A binder for this ferredoxin has to satisfy two kinds of chemistry at once. The site is a helical patch of leucine, valine and aromatic side chains, bordered by charged groups and polar loops, so the binder must cover a greasy surface without leaving polar atoms stranded around it. None of these binders has been made or assayed, and every structure and outcome here is a computed prediction.

Target ferredoxin: MADDTHEVEFVEADGTTVTATVGADESILDAARRTGVDLRWGCTEGQCTSCTSRLLSGDVEWIADPKAVDEEKRADGLVSLCITRPESDCRVRIGDDVLVEAFPSVWRSLDP

Starting design, an 82-residue minibinder: SMSEKEVYDVMHRILRVMHALVKKYERDGSLSAKDRRTLRRNLDALIRLLRDNPANQFEEQPMDQLLVFADVHREKAKKILN

Here is the predicted structure of the unmutated complex.
């Protein structure tokens, strides 16, 4: 079987990048932990919103059913890093601004 | 004990105050002594609320989303107050 590893580039809010190689039996979040990139996470089963990121390029496989990133959000290019694996080399945007983009109704409810 | 809705409502009120003060800091580069005290009081209230109501008891999607923004505001407030 061909090697099922891919490169994922994590793009931070200031434009800096960190790259990790994602192995065959791990999630993108698992690989991100090794790089020290400042990525939030809560649970690792897709039930919270913490690891929500924006897929800028490439393709991913969803290895569990997401709760926080529904079908509409997935169509919009959002991914849960804890329950995805790359199917190609990928670029993902991470950070608090992605969370604001992903969950705008609750964010806007905090404004007067 | 507090219901999930009651926790949500209290947390939402705390976060609205913190949100306004964080935005003010980001716009102005500083906060008055009064505003810093208000931000610290609300940060302490948020930390206590989260300690007393562990996330694993929550079941609804709006709470999960609010918890993400609670974490965002907690970290920003810590940076502003330090």

The binder uses two helices. On helix 1, His12, Arg16, His19 and Lys23 meet the target's stretch from Trp107 to Asp111, largely through polar contacts. Helix 3 lies across the hydrophobic patch.

## Phe69Trp

Phe69Trp, on helix 3, scores far below the starting design. The binder's Phe69 sits among the target's Leu99, Val100, Phe103, Val106 and Trp107. With tryptophan there is no reliable model of the complex, so new contacts cannot be read, but the larger ring probably does not fit.

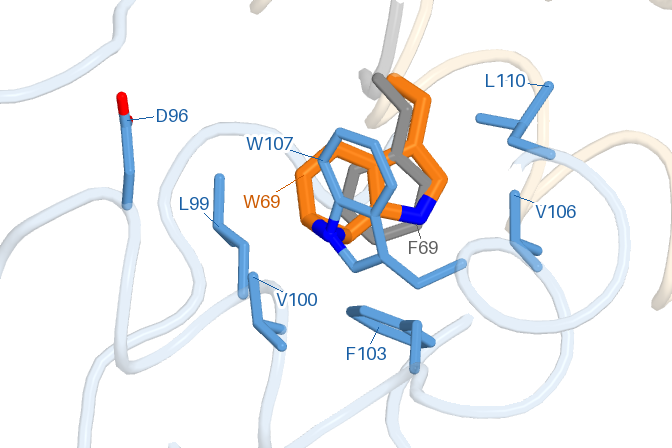
Phe69Trp beside the target's Leu99, Phe103 and Trp107, with the old side chain gray, the new one orange and target residues blue. Here and below, any dashes link polar atoms that lie close in one sampled model; only those that persist from model to model count as bonds in the text.

## Phe69Ala

The Phe69Ala mutant is expected to be a weaker binder. Of the ring's partners, alanine keeps only the target's Trp107, which also gains the binder's Val72 and loses its His19. A methyl group presumably leaves most of the hydrophobic pocket empty.

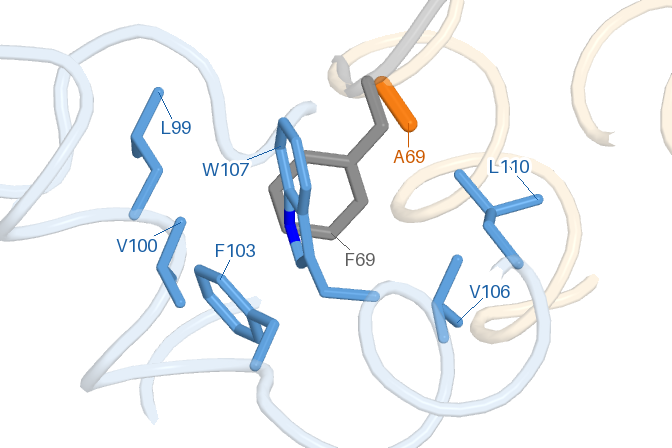
Phe69Ala with the target's Leu99, Phe103, Val106 and Trp107.

## Gln61Met

Gln61Met, also on helix 3, scores level with the starting design. Glutamine only grazes the target's Lys67 and Ala68, while methionine lies against both. Extra packing on this loop apparently counts for little.

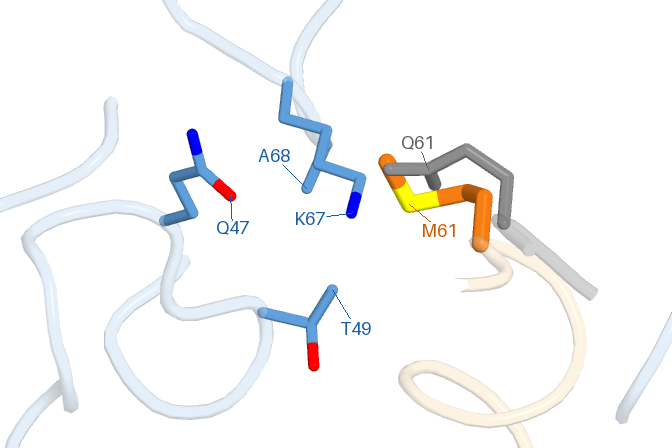
Gln61Met with the target's Lys67 and Ala68.

## Phe69Leu

With Phe69Leu, the design scores below the start. Leucine holds the target's Val106 and Trp107 and reaches Leu110, but gives up Leu99, Val100 and Phe103. The target's Asp96 also trades the binder's Val72 for a salt bridge with Lys76. Being hydrophobic seems insufficient here, since leucine cannot span the pocket as the flat ring does.

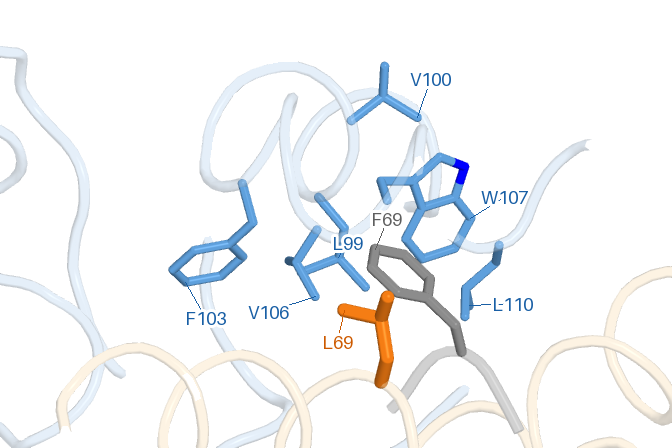
Phe69Leu with the target's Leu99, Phe103, Trp107 and Leu110.

## Gln61Arg

Gln61Arg leaves predicted binding about unchanged. Arginine exchanges the faint contact with the target's Lys67 and Ala68 for a salt bridge to Asp70, while the binder's Leu66 slips off the target's Val106. An ion pair at the rim may earn little, because water already serves both charges well.

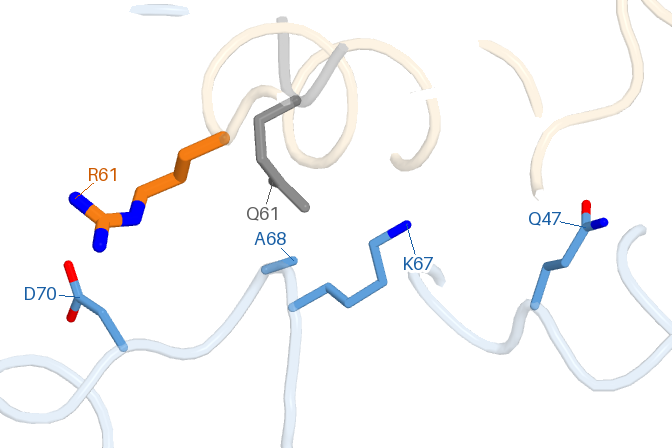
Gln61Arg with the target's Lys67, Ala68 and Asp70.

## Val17Glu

On helix 1, Val17Glu scores much the same as the start. Neither side chain makes a lasting contact with the target, which probably explains why the added charge goes unnoticed.

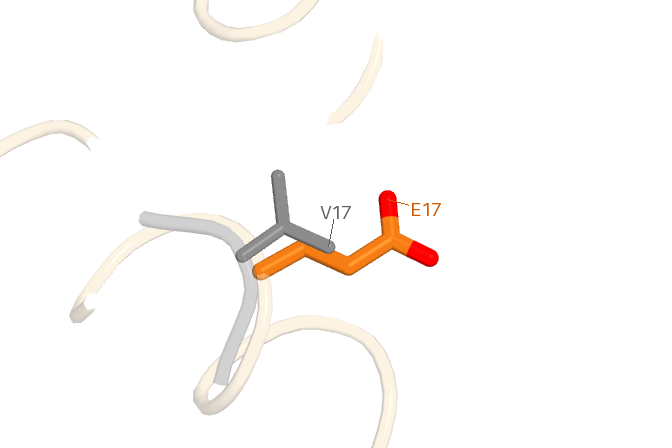
Val17Glu, with no target residue near enough to be drawn.

## Gln65Glu

The Gln65Glu mutant is expected to bind about as well as the start. On helix 3, glutamate keeps glutamine's packing against the target's Phe103 and Val106 and adds a salt bridge to Lys73. Nearby, the binder's Gln61 and Asp64 engage the target's Ala68 and Phe69 shifts from Val100 to Leu110, while Val72 and His73 lose their partners. The gains and losses may simply cancel.

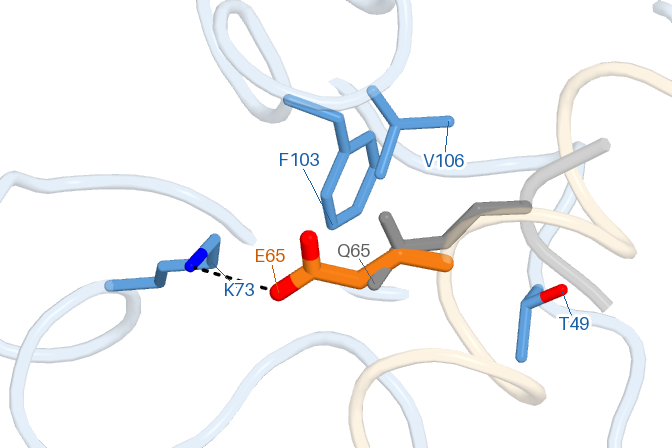
Gln65Glu with the target's Lys73, Phe103 and Val106.

## Val72Arg

Val72Arg scores neither above nor below the start. Valine, a turn beyond Phe69, touches only the target's Asp96. Arginine forms a salt bridge with it, packs against Leu99 and donates a hydrogen bond to the backbone of Arg40. Other contacts appear too, but the binder's Gln65 and Leu66 leave the target's Val106, and His73 leaves Trp107. The polar gains seem to be paid for in hydrophobic packing.

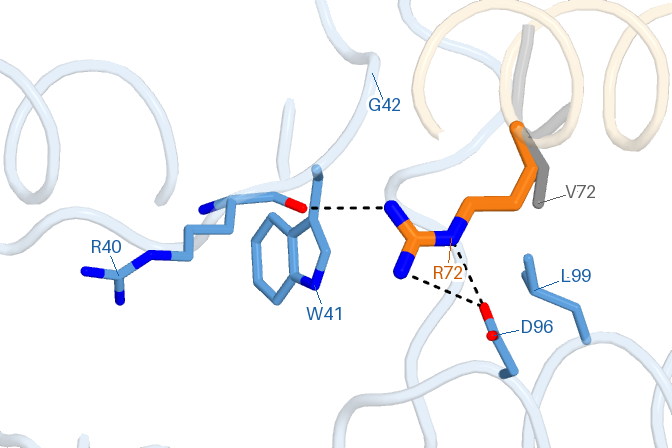
Val72Arg with the target's Arg40, Asp96 and Leu99, the old binder superposed on the new pose.

## Val72Met

Val72Met is expected to be a stronger binder and becomes the best design so far. Methionine keeps the contact with the target's Asp96 and extends to Leu99 and Trp107, with nothing lost elsewhere. It likely offers reach, as arginine does, but with an uncharged tip that suits the edge of the hydrophobic patch.

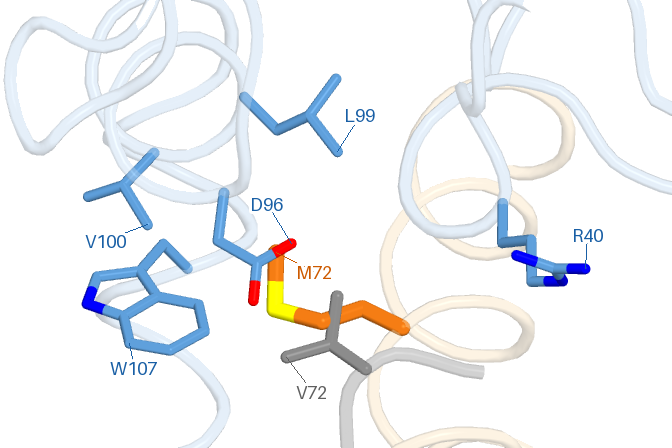
Val72Met with the target's Asp96, Leu99 and Trp107.

## Gln65Glu with Met72 in place

Added to the Met72 design, Gln65Glu scores on a par with it. Packing on the target's Phe103 and Val106 survives, but no salt bridge forms this time, and the binder's Gln61 loses a hydrogen bond to the backbone of the target's Lys67. Charge appears to matter little at position 65.

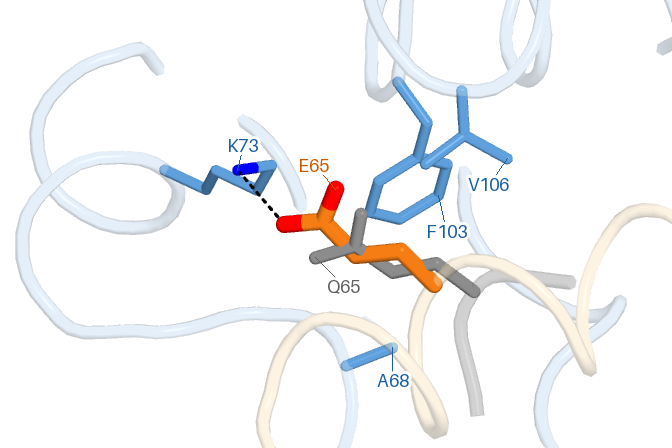
Gln65Glu with the target's Ala68, Lys73, Phe103 and Val106.

## Val68Ser

Val68Ser, on helix 3, makes little difference to predicted binding. In the best design so far, valine rests on the target's Thr49, Leu99 and Phe103. Serine lets go of the latter two, but packs and hydrogen-bonds with Thr49 and Ser50, including the backbone of Ser50. At this boundary between patch and loop, polar contacts can apparently replace hydrophobic ones.

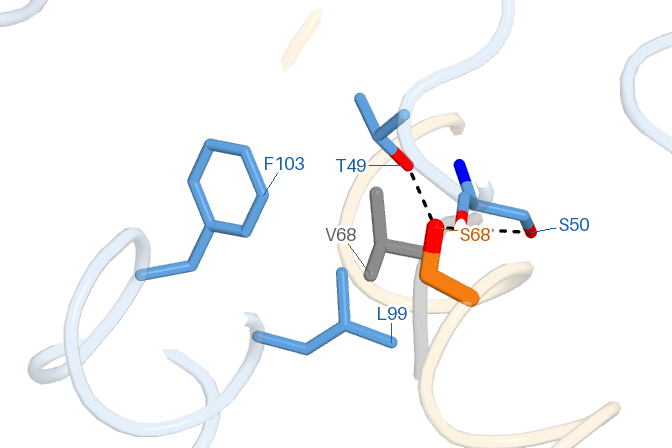
Val68Ser with the target's Thr49, Ser50, Leu99 and Phe103.

## Glu75Tyr

Glu75Tyr scores about even with the best design so far. Glutamate, further along helix 3, has no stable partner on the target. Tyrosine lies against the target's Arg40, but the binder's His73 comes away from Trp107, perhaps offsetting the gain.

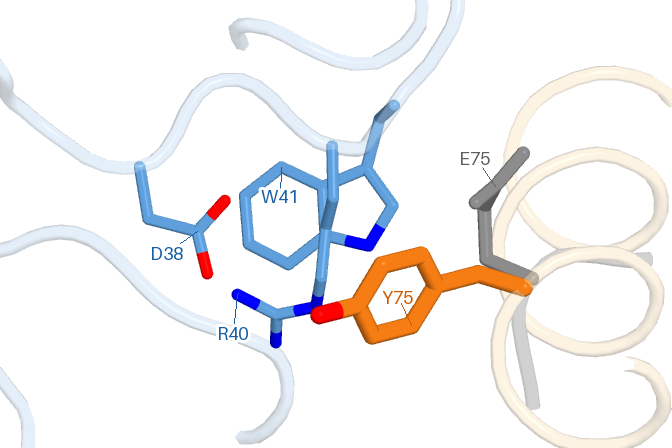
Glu75Tyr with the target's Asp38, Arg40 and Trp41.

## Glu75Lys

Glu75Lys scores above the Met72 design and is carried forward with that mutation. Where glutamate had no partner, lysine puts a positive charge near the target's Arg40, which would ordinarily be unfavorable. The binder's Gln61 gains the target's Ala68, Val68 moves from Phe103 to Ser50, and Met72 loses Leu99. These contacts do not explain the result. Long-range attraction to an acidic target is one possibility, and would fit the lack of gain from neutral tyrosine.

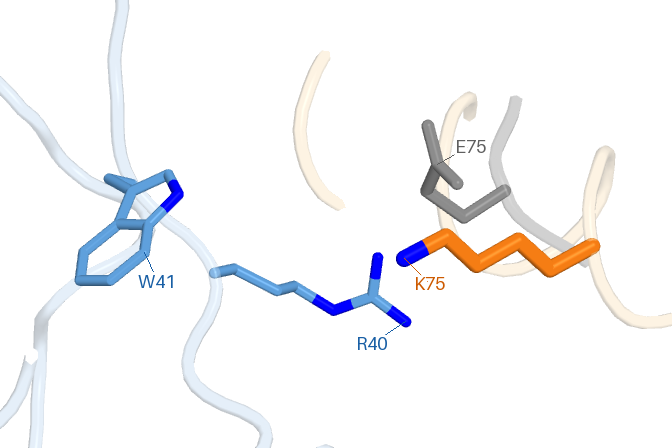
Glu75Lys with the target's Arg40 and Trp41.

## Phe69Tyr

In the design carrying Met72 and Lys75, Phe69Tyr is expected to be a much weaker binder. As with tryptophan, no trustworthy complex emerges to compare with the ring's packing from the target's Leu99 to Trp107. The added hydroxyl probably finds neither room nor a hydrogen-bond partner. Together, the variants suggest a pocket closely matched to phenylalanine.

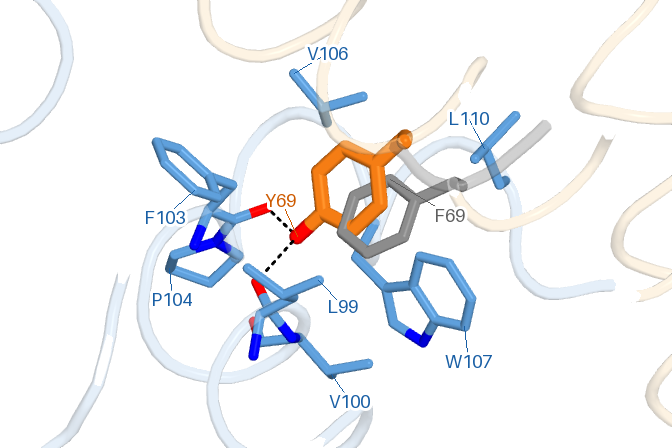
Phe69Tyr with the target's Leu99, Val100, Phe103, Val106 and Trp107.

## Val68Ala

The Val68Ala mutant falls far below the best design so far. Valine here touches the target's Thr49, Ser50 and Leu99, and alanine retains only Thr49. The binder's Gln61 also leaves the target's Ala68, and its Asp71 loses the salt bridge to Arg40. Serine was tolerated, albeit before Lys75 arrived, so size alone is an unlikely cause. Alanine seems to offer neither valine's packing nor serine's hydrogen bonds.

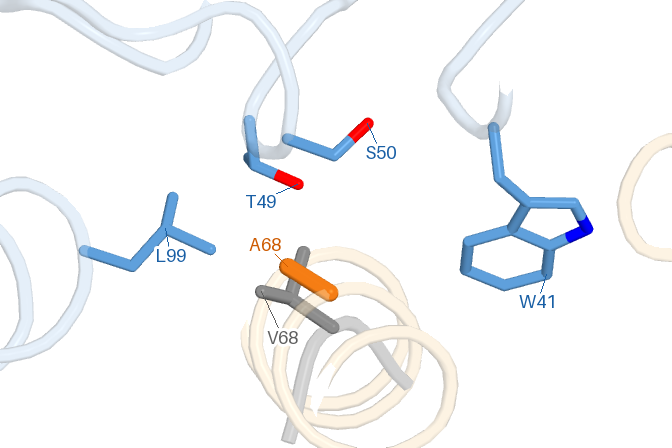
Val68Ala with the target's Thr49, Ser50 and Leu99.

## Asp64His

Asp64His, on helix 3, is expected to be a stronger binder than the design with Met72 and Lys75, and is kept. Aspartate only brushes the target's Thr49, whereas histidine packs against both Gln47 and Thr49. A flat, polar ring plausibly covers this loop better, though removing a negative charge may also help.

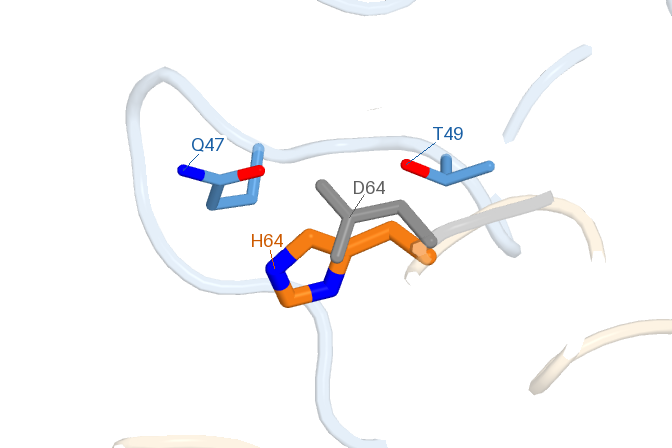
Asp64His with the target's Gln47 and Thr49.

## What the target wants

The best design overall combines Val72Met, Glu75Lys and Asp64His. It scores far above the start, and its interface is predicted with confidence.

Final design: SMSEKEVYDVMHRILRVMHALVKKYERDGSLSAKDRRTLRRNLDALIRLLRDNPANQFEEQPMHQLLVFADMHRKKAKKILN

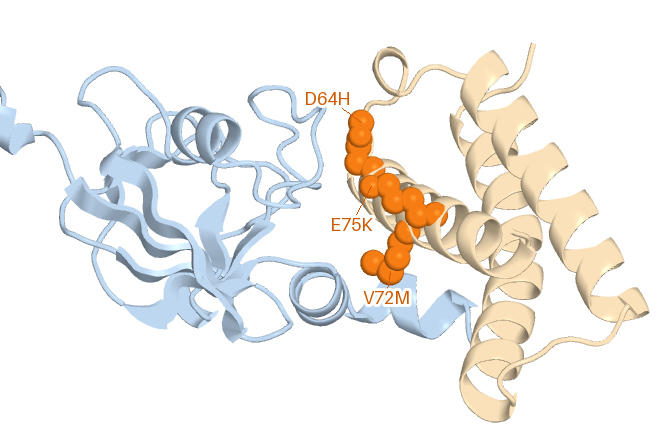
The final complex, with the target pale blue, the binder pale orange and side chains that differ from the start as orange spheres.

The predictions favor phenylalanine at binder position 69, filling the pocket formed by the target's Leu99, Val100, Phe103, Val106 and Trp107. Around it they favor a long, uncharged methionine at 72 that reaches Trp107, a histidine at 64 against Gln47 and Thr49, and lysine at 75, for less certain reasons. Position 68 needs to engage the Thr49 loop, through valine's packing or serine's hydrogen bonds.

The binder's His12, Arg16, His19 and Lys23 provide the polar grip on the target's Ser109 and Asp111, and its Asp71 pairs with Arg40. These were never varied, so their individual worth is unknown. Positions 17, 61 and 65 tolerate the changes tried, and new salt bridges from 61, 65 or 72 bring no predicted gain. The models argue against alanine at 68 and against every replacement tried at 69, above all a ring larger than phenylalanine's.